User: How can a helical binder hold a site where greasy side chains lie among acidic and basic ones? The target is anaerobic ribonucleoside-triphosphate reductase-activating protein.

Target sequence: MNYASIRKMDISNGEGLGIALFVQGCPIHCKGCFNSSTWDPKGGKPFKSGDMLDLLFFADEPGIKRFSILGGEPLAEYNVEKIAEIIKCFRRHYGNEIKIWLYTGYTYENIMKKRLFSRDKEINKLRRSVIKNVDILVDGQYMEQLKDMNLKYRGSSNQRIIDVKKSTPRKVIKYIN

Starting 77-residue minibinder: EDRRLRRRIRRATRRLRRRFRALFLRFLRFAASSSSSSSSSSSSFVRRARDLFSRRFRRRRRLMRRRVIREYYALNR

Here is the predicted structure of the unmutated complex.
Amino acid sequence: MNYASIRKMDISNGEGLGIALFVQGCPIHCKGCFNSSTWDPKGGKPFKSGDMLDLLFFADEPGIKRFSILGGEPLAEYNVEKIAEIIKCFRRHYGNEIKIWLYTGYTYENIMKKRLFSRDKEINKLRRSVIKNVDILVDGQYMEQLKDMNLKYRGSSNQRIIDVKKSTPRKVIKYIN
Amino acid sequence: EDRRLRRRIRRATRRLRRRFRALFLRFLRFAASSSSSSSSSSSSFVRRARDLFSRRFRRRRRLMRRRVIREYYALNR
């Protein structure tokens, strides 16, 4: 997995003061994407053990309450395994003291709904395990025709801020409307 | 006065060291799970992991010390 950057004093990508991991690689390529420089999965730099230490140490600063994962597509085939490992490691140390926000161009229902004959069956199993281990999911593709500059933490009105712990595939509970 | 400040710094440093020992152990598990090798206990692997950790720990300790000193003088103003 490659990543573009790690921000240690982020106020833009979720509530409060946080850290943010910007992954590299996105297969979706939404028109008007704010992070198109992160589309290339071979861009940025490889995520190594030192970067995991950076995430853990940056989050230990007083006032840090959130860890956001965004950039390209965290749930892309070439990212999701490492993202699962990163979240697992982060949870082992911080538990629920720090909220995890995951941004995806996929939708909650499409990932959480099990399909018998999908080519994406194994990858979606891993994606479901990742989603179950975050607090907030910001889902949906950016849609330029639905752009709304007044929205918090999203660019278009079709995107949702989902409270993962309160949601099921049949009933999505939004954290912020 | 200086003795009280030094005691506060020493106490904060011990708490920080205990917290980061737990962090180091969890990091070792991550580093081992990210490799296809089951031998995460090799002395070379552990030494490299400790070196990466030590640099970051020194940086975090400096920030903690600055905060403790600032808070101490704010209370004694």

Advisor: It must cover the greasy surface without burying unpartnered charges. Every structure and outcome here is computed, not measured. The starting design has no reliably predicted placement.

User: So its Leu23 and Arg29 have no defined contacts. How do p.Leu23Ile and p.Arg29Asp affect the bound state?

Advisor: It is predicted to be stabilised, and both carry forward. Ile23 nestles against target Leu56, Phe57, Asp60 and His93, while Asp29 finds no steady partner. Hydrophobic fit may help, but neither substitution is tested alone.

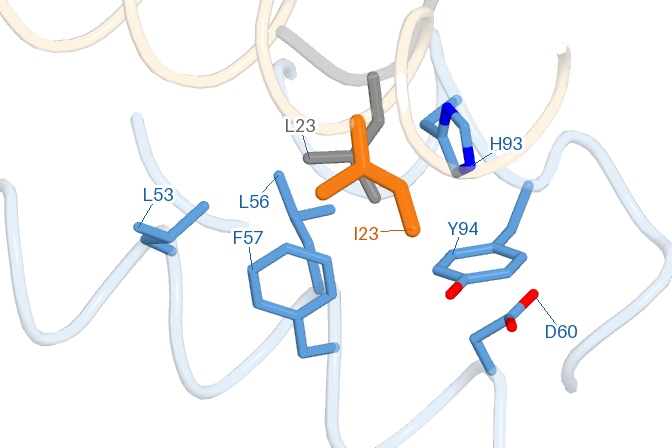
Position 23 with p.Leu23Ile, old side chain gray and new orange, near target Leu56, Phe57 and His93 in blue. Here and below, any dashes link polar atoms that lie close in one sampled model; the description keeps to bonds found in a majority of the models.

User: Binder Arg60 salt-bridges target Asp60 and Glu61 and hydrogen-bonds to that aspartate's backbone; binder Arg67 grazes target Pro62. After p.Arg60Leu and p.Arg67Glu, how well does it bind?

Advisor: Probably far less well than the best design so far, which stays. No dependable pose is predicted, perhaps because leucine cannot pair with those acids and glutamate could repel them.

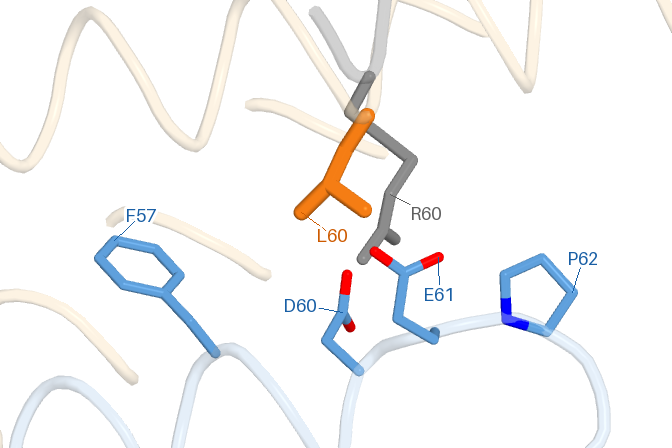
Substitution p.Arg60Leu, overlaid on the earlier pose, by target Asp60 and Glu61.

User: Binder Phe30, in the first helix, touches target Phe47, Ser49, Met52, Glu85, Ile86 and Cys89. Is binding lost with p.Phe30Tyr?

Advisor: No, a gain is predicted, and it is kept. Tyr30 retains target Met52, Glu85 and Cys89 and hydrogen-bonds to Lys82, suggesting that a polar-tipped ring suits this pocket's charged rim. Binder Asp29 also pairs with target Arg92, though binder Arg60 loses its backbone bond.

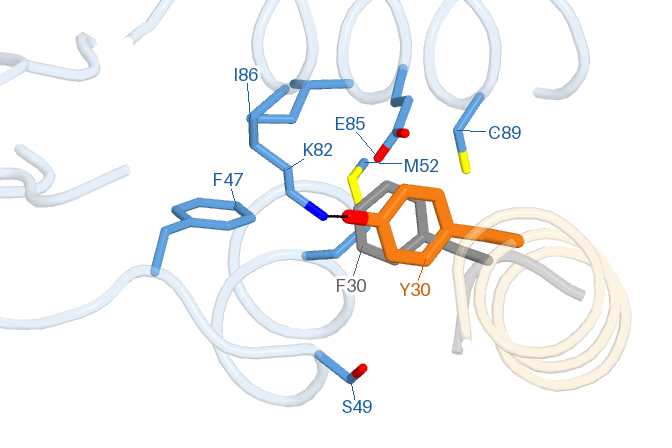
Substitution p.Phe30Tyr among target Met52, Lys82, Glu85 and Cys89.

User: Binder Ser33 has no steady contact, and binder Phe53, in the second helix, rests on target Phe57. Could p.Ser33Glu and p.Phe53Tyr cost some grip?

Advisor: No, the modelled grip tightens, and both stay. Glu33 bridges target Lys88 and Arg92, the latter parting from binder Asp29, while Tyr53 keeps the ring contact. Charge pairing plausibly helps, though either substitution could contribute.

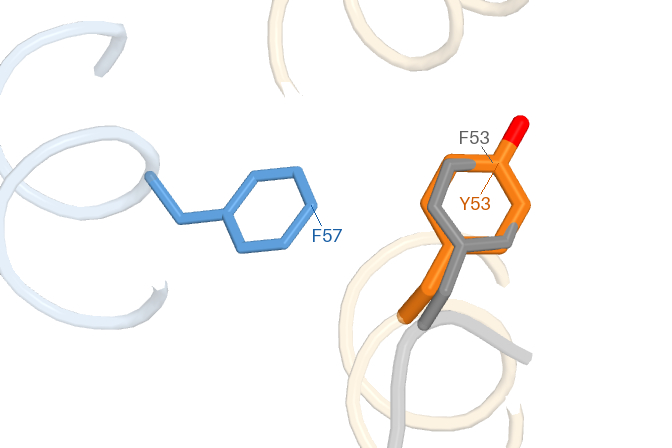
Substitution p.Phe53Tyr beside target Phe57.

User: Binder Arg26 lies against target Cys89, Arg92 and His93, bonding to Arg92's backbone despite their like charges. Binder Ala31 has no steady partner. What are p.Arg26Thr and p.Ala31Val likely to do to binding?

Advisor: Likely diminish it, so neither is kept. Thr26 touches the same residues without the hydrogen bond, and binder Asp29 regains target Arg92. Val31 brushes target Ser49 and may crowd the fit, since binder Phe24, Phe45 and Leu52 lose contacts.

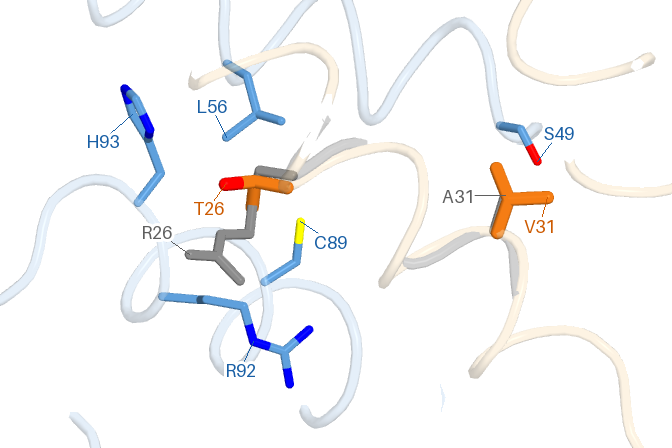
Substitutions p.Arg26Thr and p.Ala31Val, with target Ser49, Cys89, Arg92 and His93.

User: Would p.Arg26Thr hurt if paired with p.Ser44Glu, where the serine has no lasting contact?

Advisor: No, likely no real effect, and the best design so far stands. Thr26 meets target Arg92 and His93, the Asp29 salt bridge returns, and Glu44 stays free. That casts suspicion on Val31 in the previous mutant, without proof.

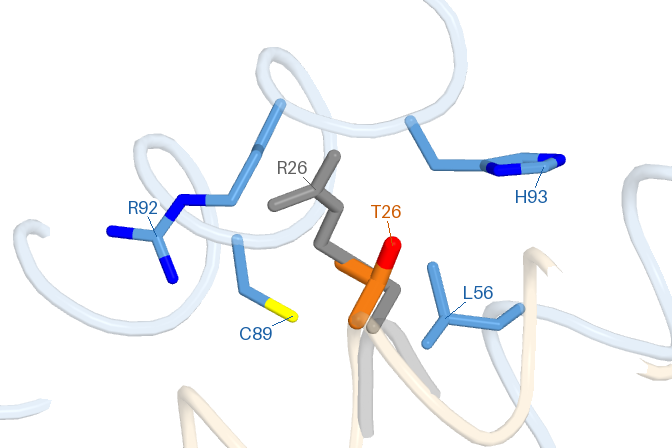
Substitution p.Arg26Thr near target Arg92 and His93.

User: Binder Ile23 sits against target Leu56, Phe57, Asp60 and His93, and binder Arg59 pairs with target Glu61. What happens to the bound state with p.Ile23Ser and p.Arg59Phe?

Advisor: It is predicted to be greatly destabilised, with no settled placement, so both are dropped. Serine probably underfills the greasy patch, and phenylalanine cannot form the salt bridge.

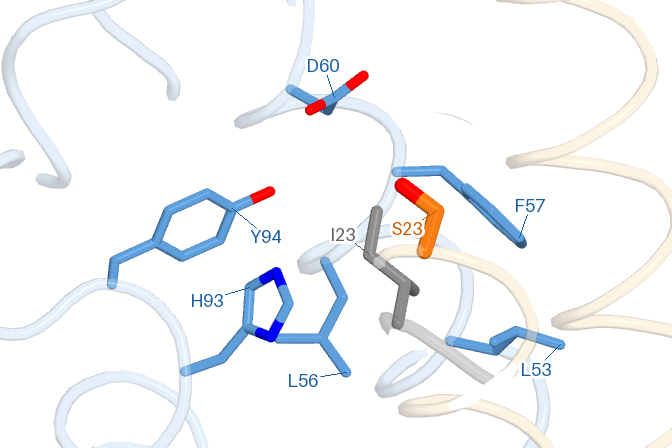
Substitution p.Ile23Ser, overlaid on the earlier pose, facing target Leu56, Phe57 and His93.

User: Binder Tyr30 occupies the pocket by target Met52 and Lys82. Binder Arg56 pairs with target Asp54 and leans on Phe57 and Phe58. How well does it bind after p.Tyr30Asn and p.Arg56Tyr?

Advisor: Probably much less well, and the mutant is discarded. The prediction cannot place it reliably. Asparagine lacks the ring's bulk and tyrosine lacks arginine's charge; either loss might suffice.

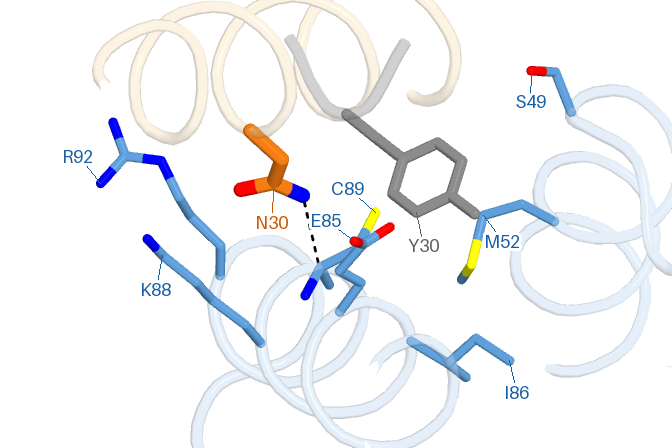
Substitution p.Tyr30Asn near target Met52, Glu85 and Cys89.

User: Binder Ala22 grazes target His93, binder Phe24 touches target Leu53, and binder Leu52 covers target Gly50 and Leu53. Is binding lost with p.Ala22Val, p.Phe24Met and p.Leu52Tyr?

Advisor: Yes, predicted binding declines, and none is kept. Val22 presses against target His93, Met24 and Tyr52 both reach target Phe57, and Tyr52 hydrogen-bonds to target Asp54. However, binder Tyr53 loses its ring contact and binder Arg56 swaps target Asp54 for Glu61. The new contacts may displace better ones.

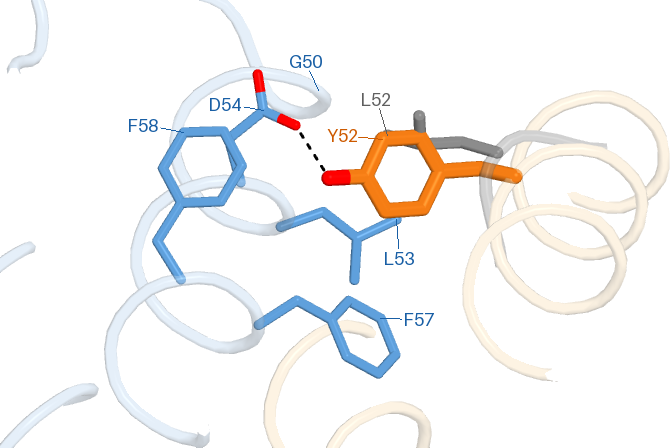
Substitution p.Leu52Tyr beside target Leu53, Asp54 and Phe57.

User: Binder Phe27 contacts target Ser49 and Leu53, binder Glu33 bridges target Lys88 and Arg92, and binder Leu52 covers target Gly50 and Leu53. Could p.Phe27His, p.Glu33Leu and p.Leu52Phe cost grip?

Advisor: Yes, the predicted grip loosens sharply, leaving no trustworthy pose, and all are dropped. A more polar ring, lost salt bridges and added bulk are all possible causes.

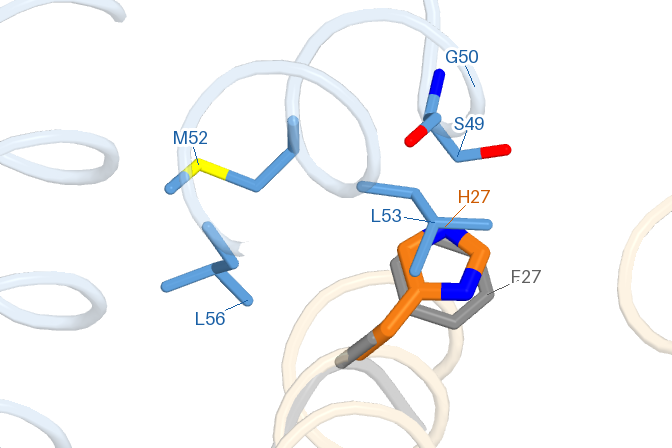
Substitution p.Phe27His near target Ser49, Met52 and Leu53.

User: Binder Ala22 and Arg26 adjoin target His93, and binder Tyr30 reaches target Met52 and Glu85. What are p.Ala22Val, p.Arg26Gln and p.Tyr30Asp likely to do?

Advisor: Likely diminish binding severely, so the best design so far stays. No convincing placement emerges. Aspartate is the main suspect, putting a charge into a partly greasy pocket beside an acid.

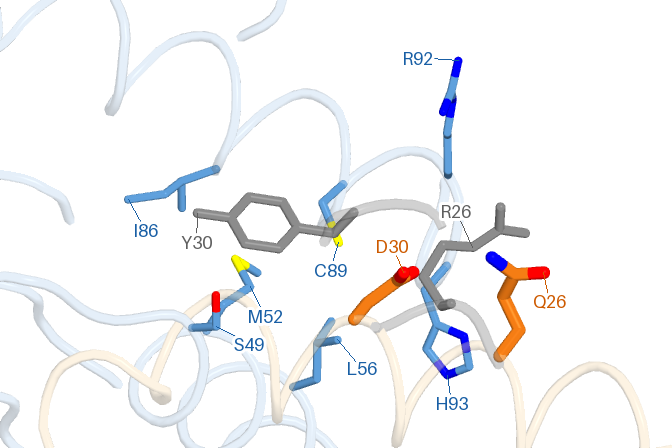
Substitutions p.Tyr30Asp and p.Arg26Gln, overlaid on the earlier pose, near target Met52, Cys89 and Arg92.

User: Binder Tyr53 touches target Phe57, while binder Arg59 and Arg60 engage the target's Asp60 and Glu61 between them. Would p.Tyr53Trp, p.Arg59Tyr and p.Arg60Ser hurt?

Advisor: Yes, they are predicted to hurt badly and are set aside. The placement becomes uncertain, plausibly because the acids lose both arginines, although tryptophan's size could also matter.

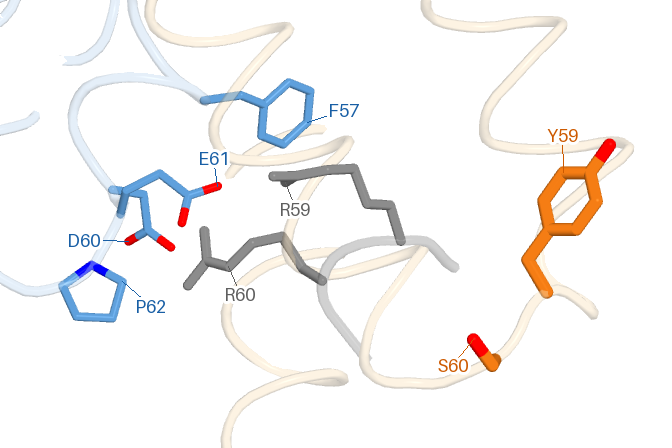
Substitutions p.Arg60Ser and p.Arg59Tyr, overlaid on the earlier pose, by target Asp60 and Glu61.

User: Binder Arg26 still adjoins target Arg92, binder Arg48 has no steady partner, and binder Leu52 covers target Gly50 and Leu53. How do p.Arg26Thr, p.Arg48Glu and p.Leu52Ile affect the bound state?

Advisor: It is predicted to be stabilised, and all three carry forward. Thr26 touches target Arg92 and His93, binder Asp29 regains its salt bridge, and Ile52 adds target Phe57. Glu48 stays free. Since threonine brought no gain in earlier combinations, isoleucine's fit or the reduced positive charge may matter.

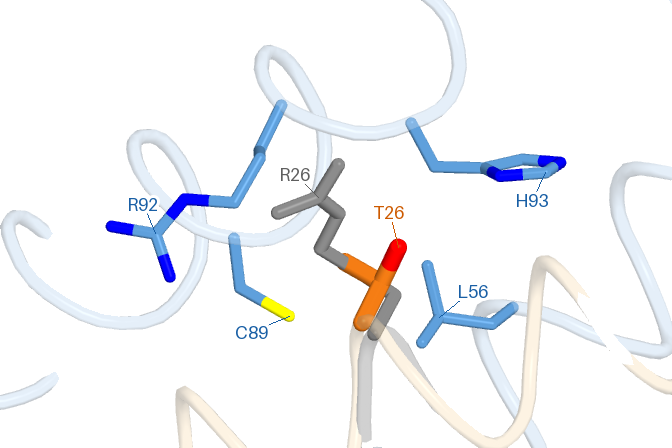
Substitution p.Arg26Thr beside target Cys89, Arg92 and His93.

User: The binder's own Phe57 has no steady contact, and its Arg60 holds target Asp60 and Glu61. After p.Phe57Ala and p.Arg60Met, how well does it bind?

Advisor: Probably far less well, so neither stays. Met60 lies against target Phe57 and Phe58, Ala57 skims target Phe57, and contacts shift elsewhere. Greasy contact apparently cannot replace the salt bridges.

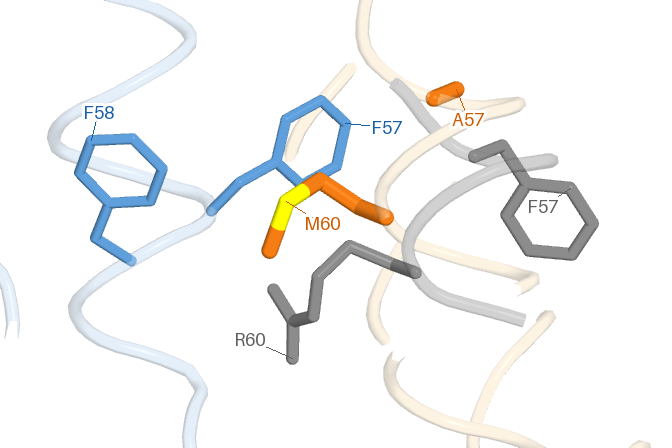
Substitutions p.Arg60Met and p.Phe57Ala near target Phe57 and Phe58, with the old binder overlaid on the new pose.

User: Is binding lost if p.Phe57Ala and p.Arg60Met come with p.Ser42Arg, at another position without steady contacts?

Advisor: Yes, predicted binding declines steeply, and this mutant is dropped too. Arg42 and Ala57 find no partners, and Met60 only grazes target Glu61. An arginine at 42 seemingly cannot compensate.

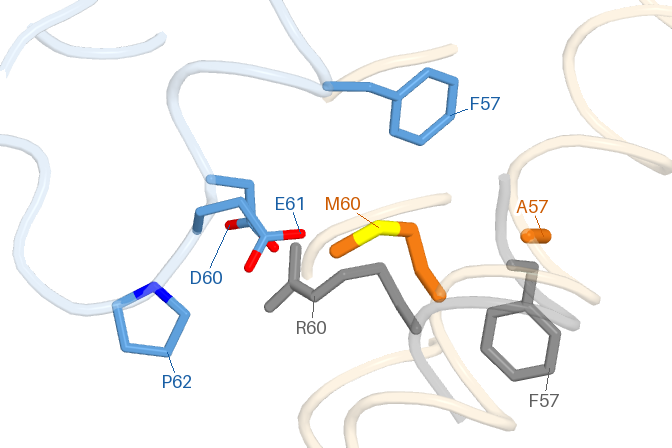
Substitutions p.Arg60Met and p.Phe57Ala, with target Phe57, Asp60 and Glu61.

User: Binder Arg55 has no lasting target contact. Could p.Arg55Pro cost grip?

Advisor: Yes, the modelled grip loosens drastically, with no credible pose, so arginine stays. Proline lacks a backbone amide hydrogen and probably disrupts the helix carrying binder Ile52, Arg56 and Arg60.

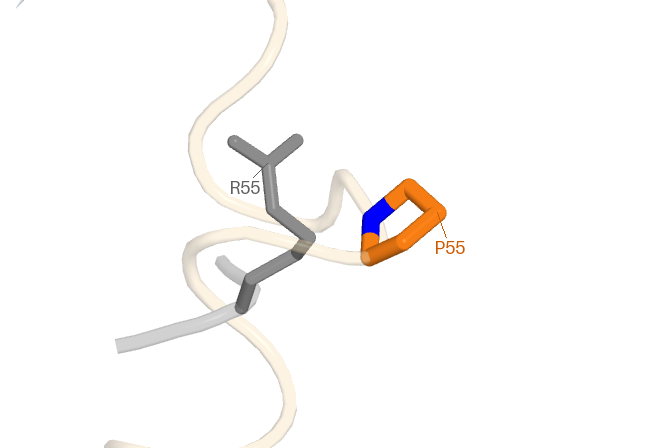
Substitution p.Arg55Pro, overlaid on the earlier pose, with no target residue close enough to draw.

User: Binder Phe20 touches target Phe57, and binder Arg60 holds the acidic pair. What are p.Phe20Tyr and p.Arg60Met likely to do?

Advisor: Likely diminish binding greatly; both are discarded. Tyr20 keeps the ring contact, but Met60 merely brushes target Glu61. Every mutant lacking Arg60 fares far worse in prediction, which implicates its charge, though it is never changed alone.

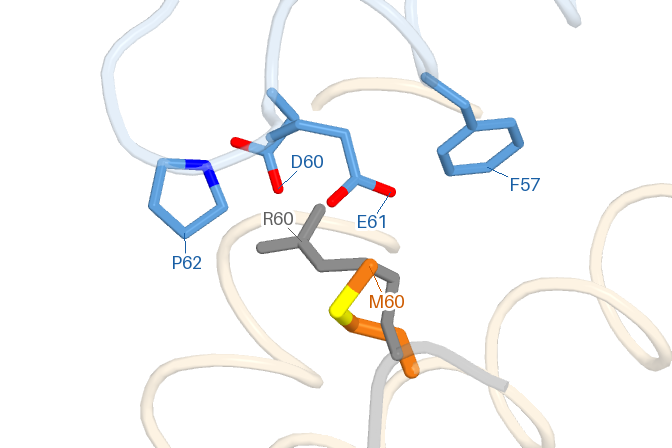
Substitution p.Arg60Met by target Asp60 and Glu61.

User: Binder Ser34 hydrogen-bonds to target Glu85. Would p.Ser34Val hurt?

Advisor: No, likely no real effect, and serine is retained. Val34 rests against that glutamate instead, suggesting the hydrogen bond is dispensable.

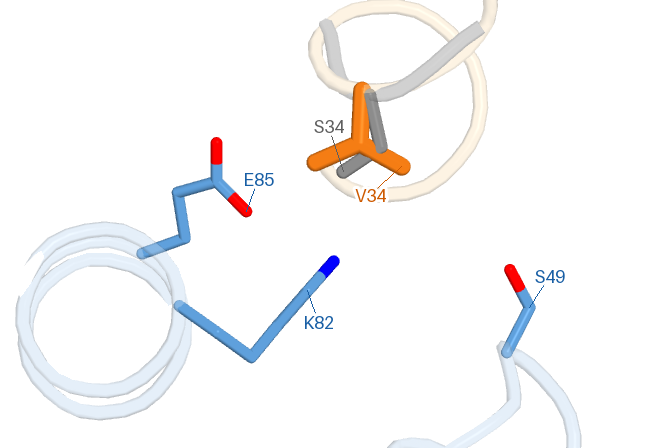
Substitution p.Ser34Val near target Lys82 and Glu85.

User: Which design is best overall?

Advisor: The mutant that added p.Arg26Thr, p.Arg48Glu and p.Leu52Ile, while retaining Ile23, Asp29, Tyr30, Glu33 and Tyr53. It has a confidently modelled interface and is predicted to bind far better than the start.

Final sequence: EDRRLRRRIRRATRRLRRRFRAIFLTFLDYAAESSSSSSSSSSSFVREARDIYSRRFRRRRRLMRRRVIREYYALNR

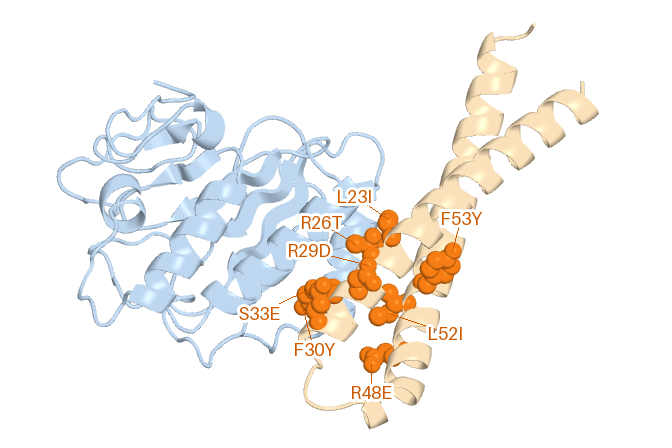
The final complex, target pale blue and binder pale orange, with side chains that differ from the start as orange spheres.

User: What does this target want from a binder?

Advisor: The predictions favor a greasy centre flanked by matched charges. Binder Phe20, Ile23, Phe24, Phe27, Ile52 and Tyr53 cover the surface around target Leu53, Leu56 and Phe57, while binder Tyr30 spans target Met52 and Lys82. Arginines at binder 19, 56 and 60 meet target Asp54, Asp60 and Glu61, and acids at binder 29 and 33 meet target Lys88 and Arg92.

They disfavor losing binder Arg60, small polar residues at 23 or 30, aromatic rings at 52, and proline at 55 within the helix. Except for the proline, those warnings come from combined substitutions and remain inferences.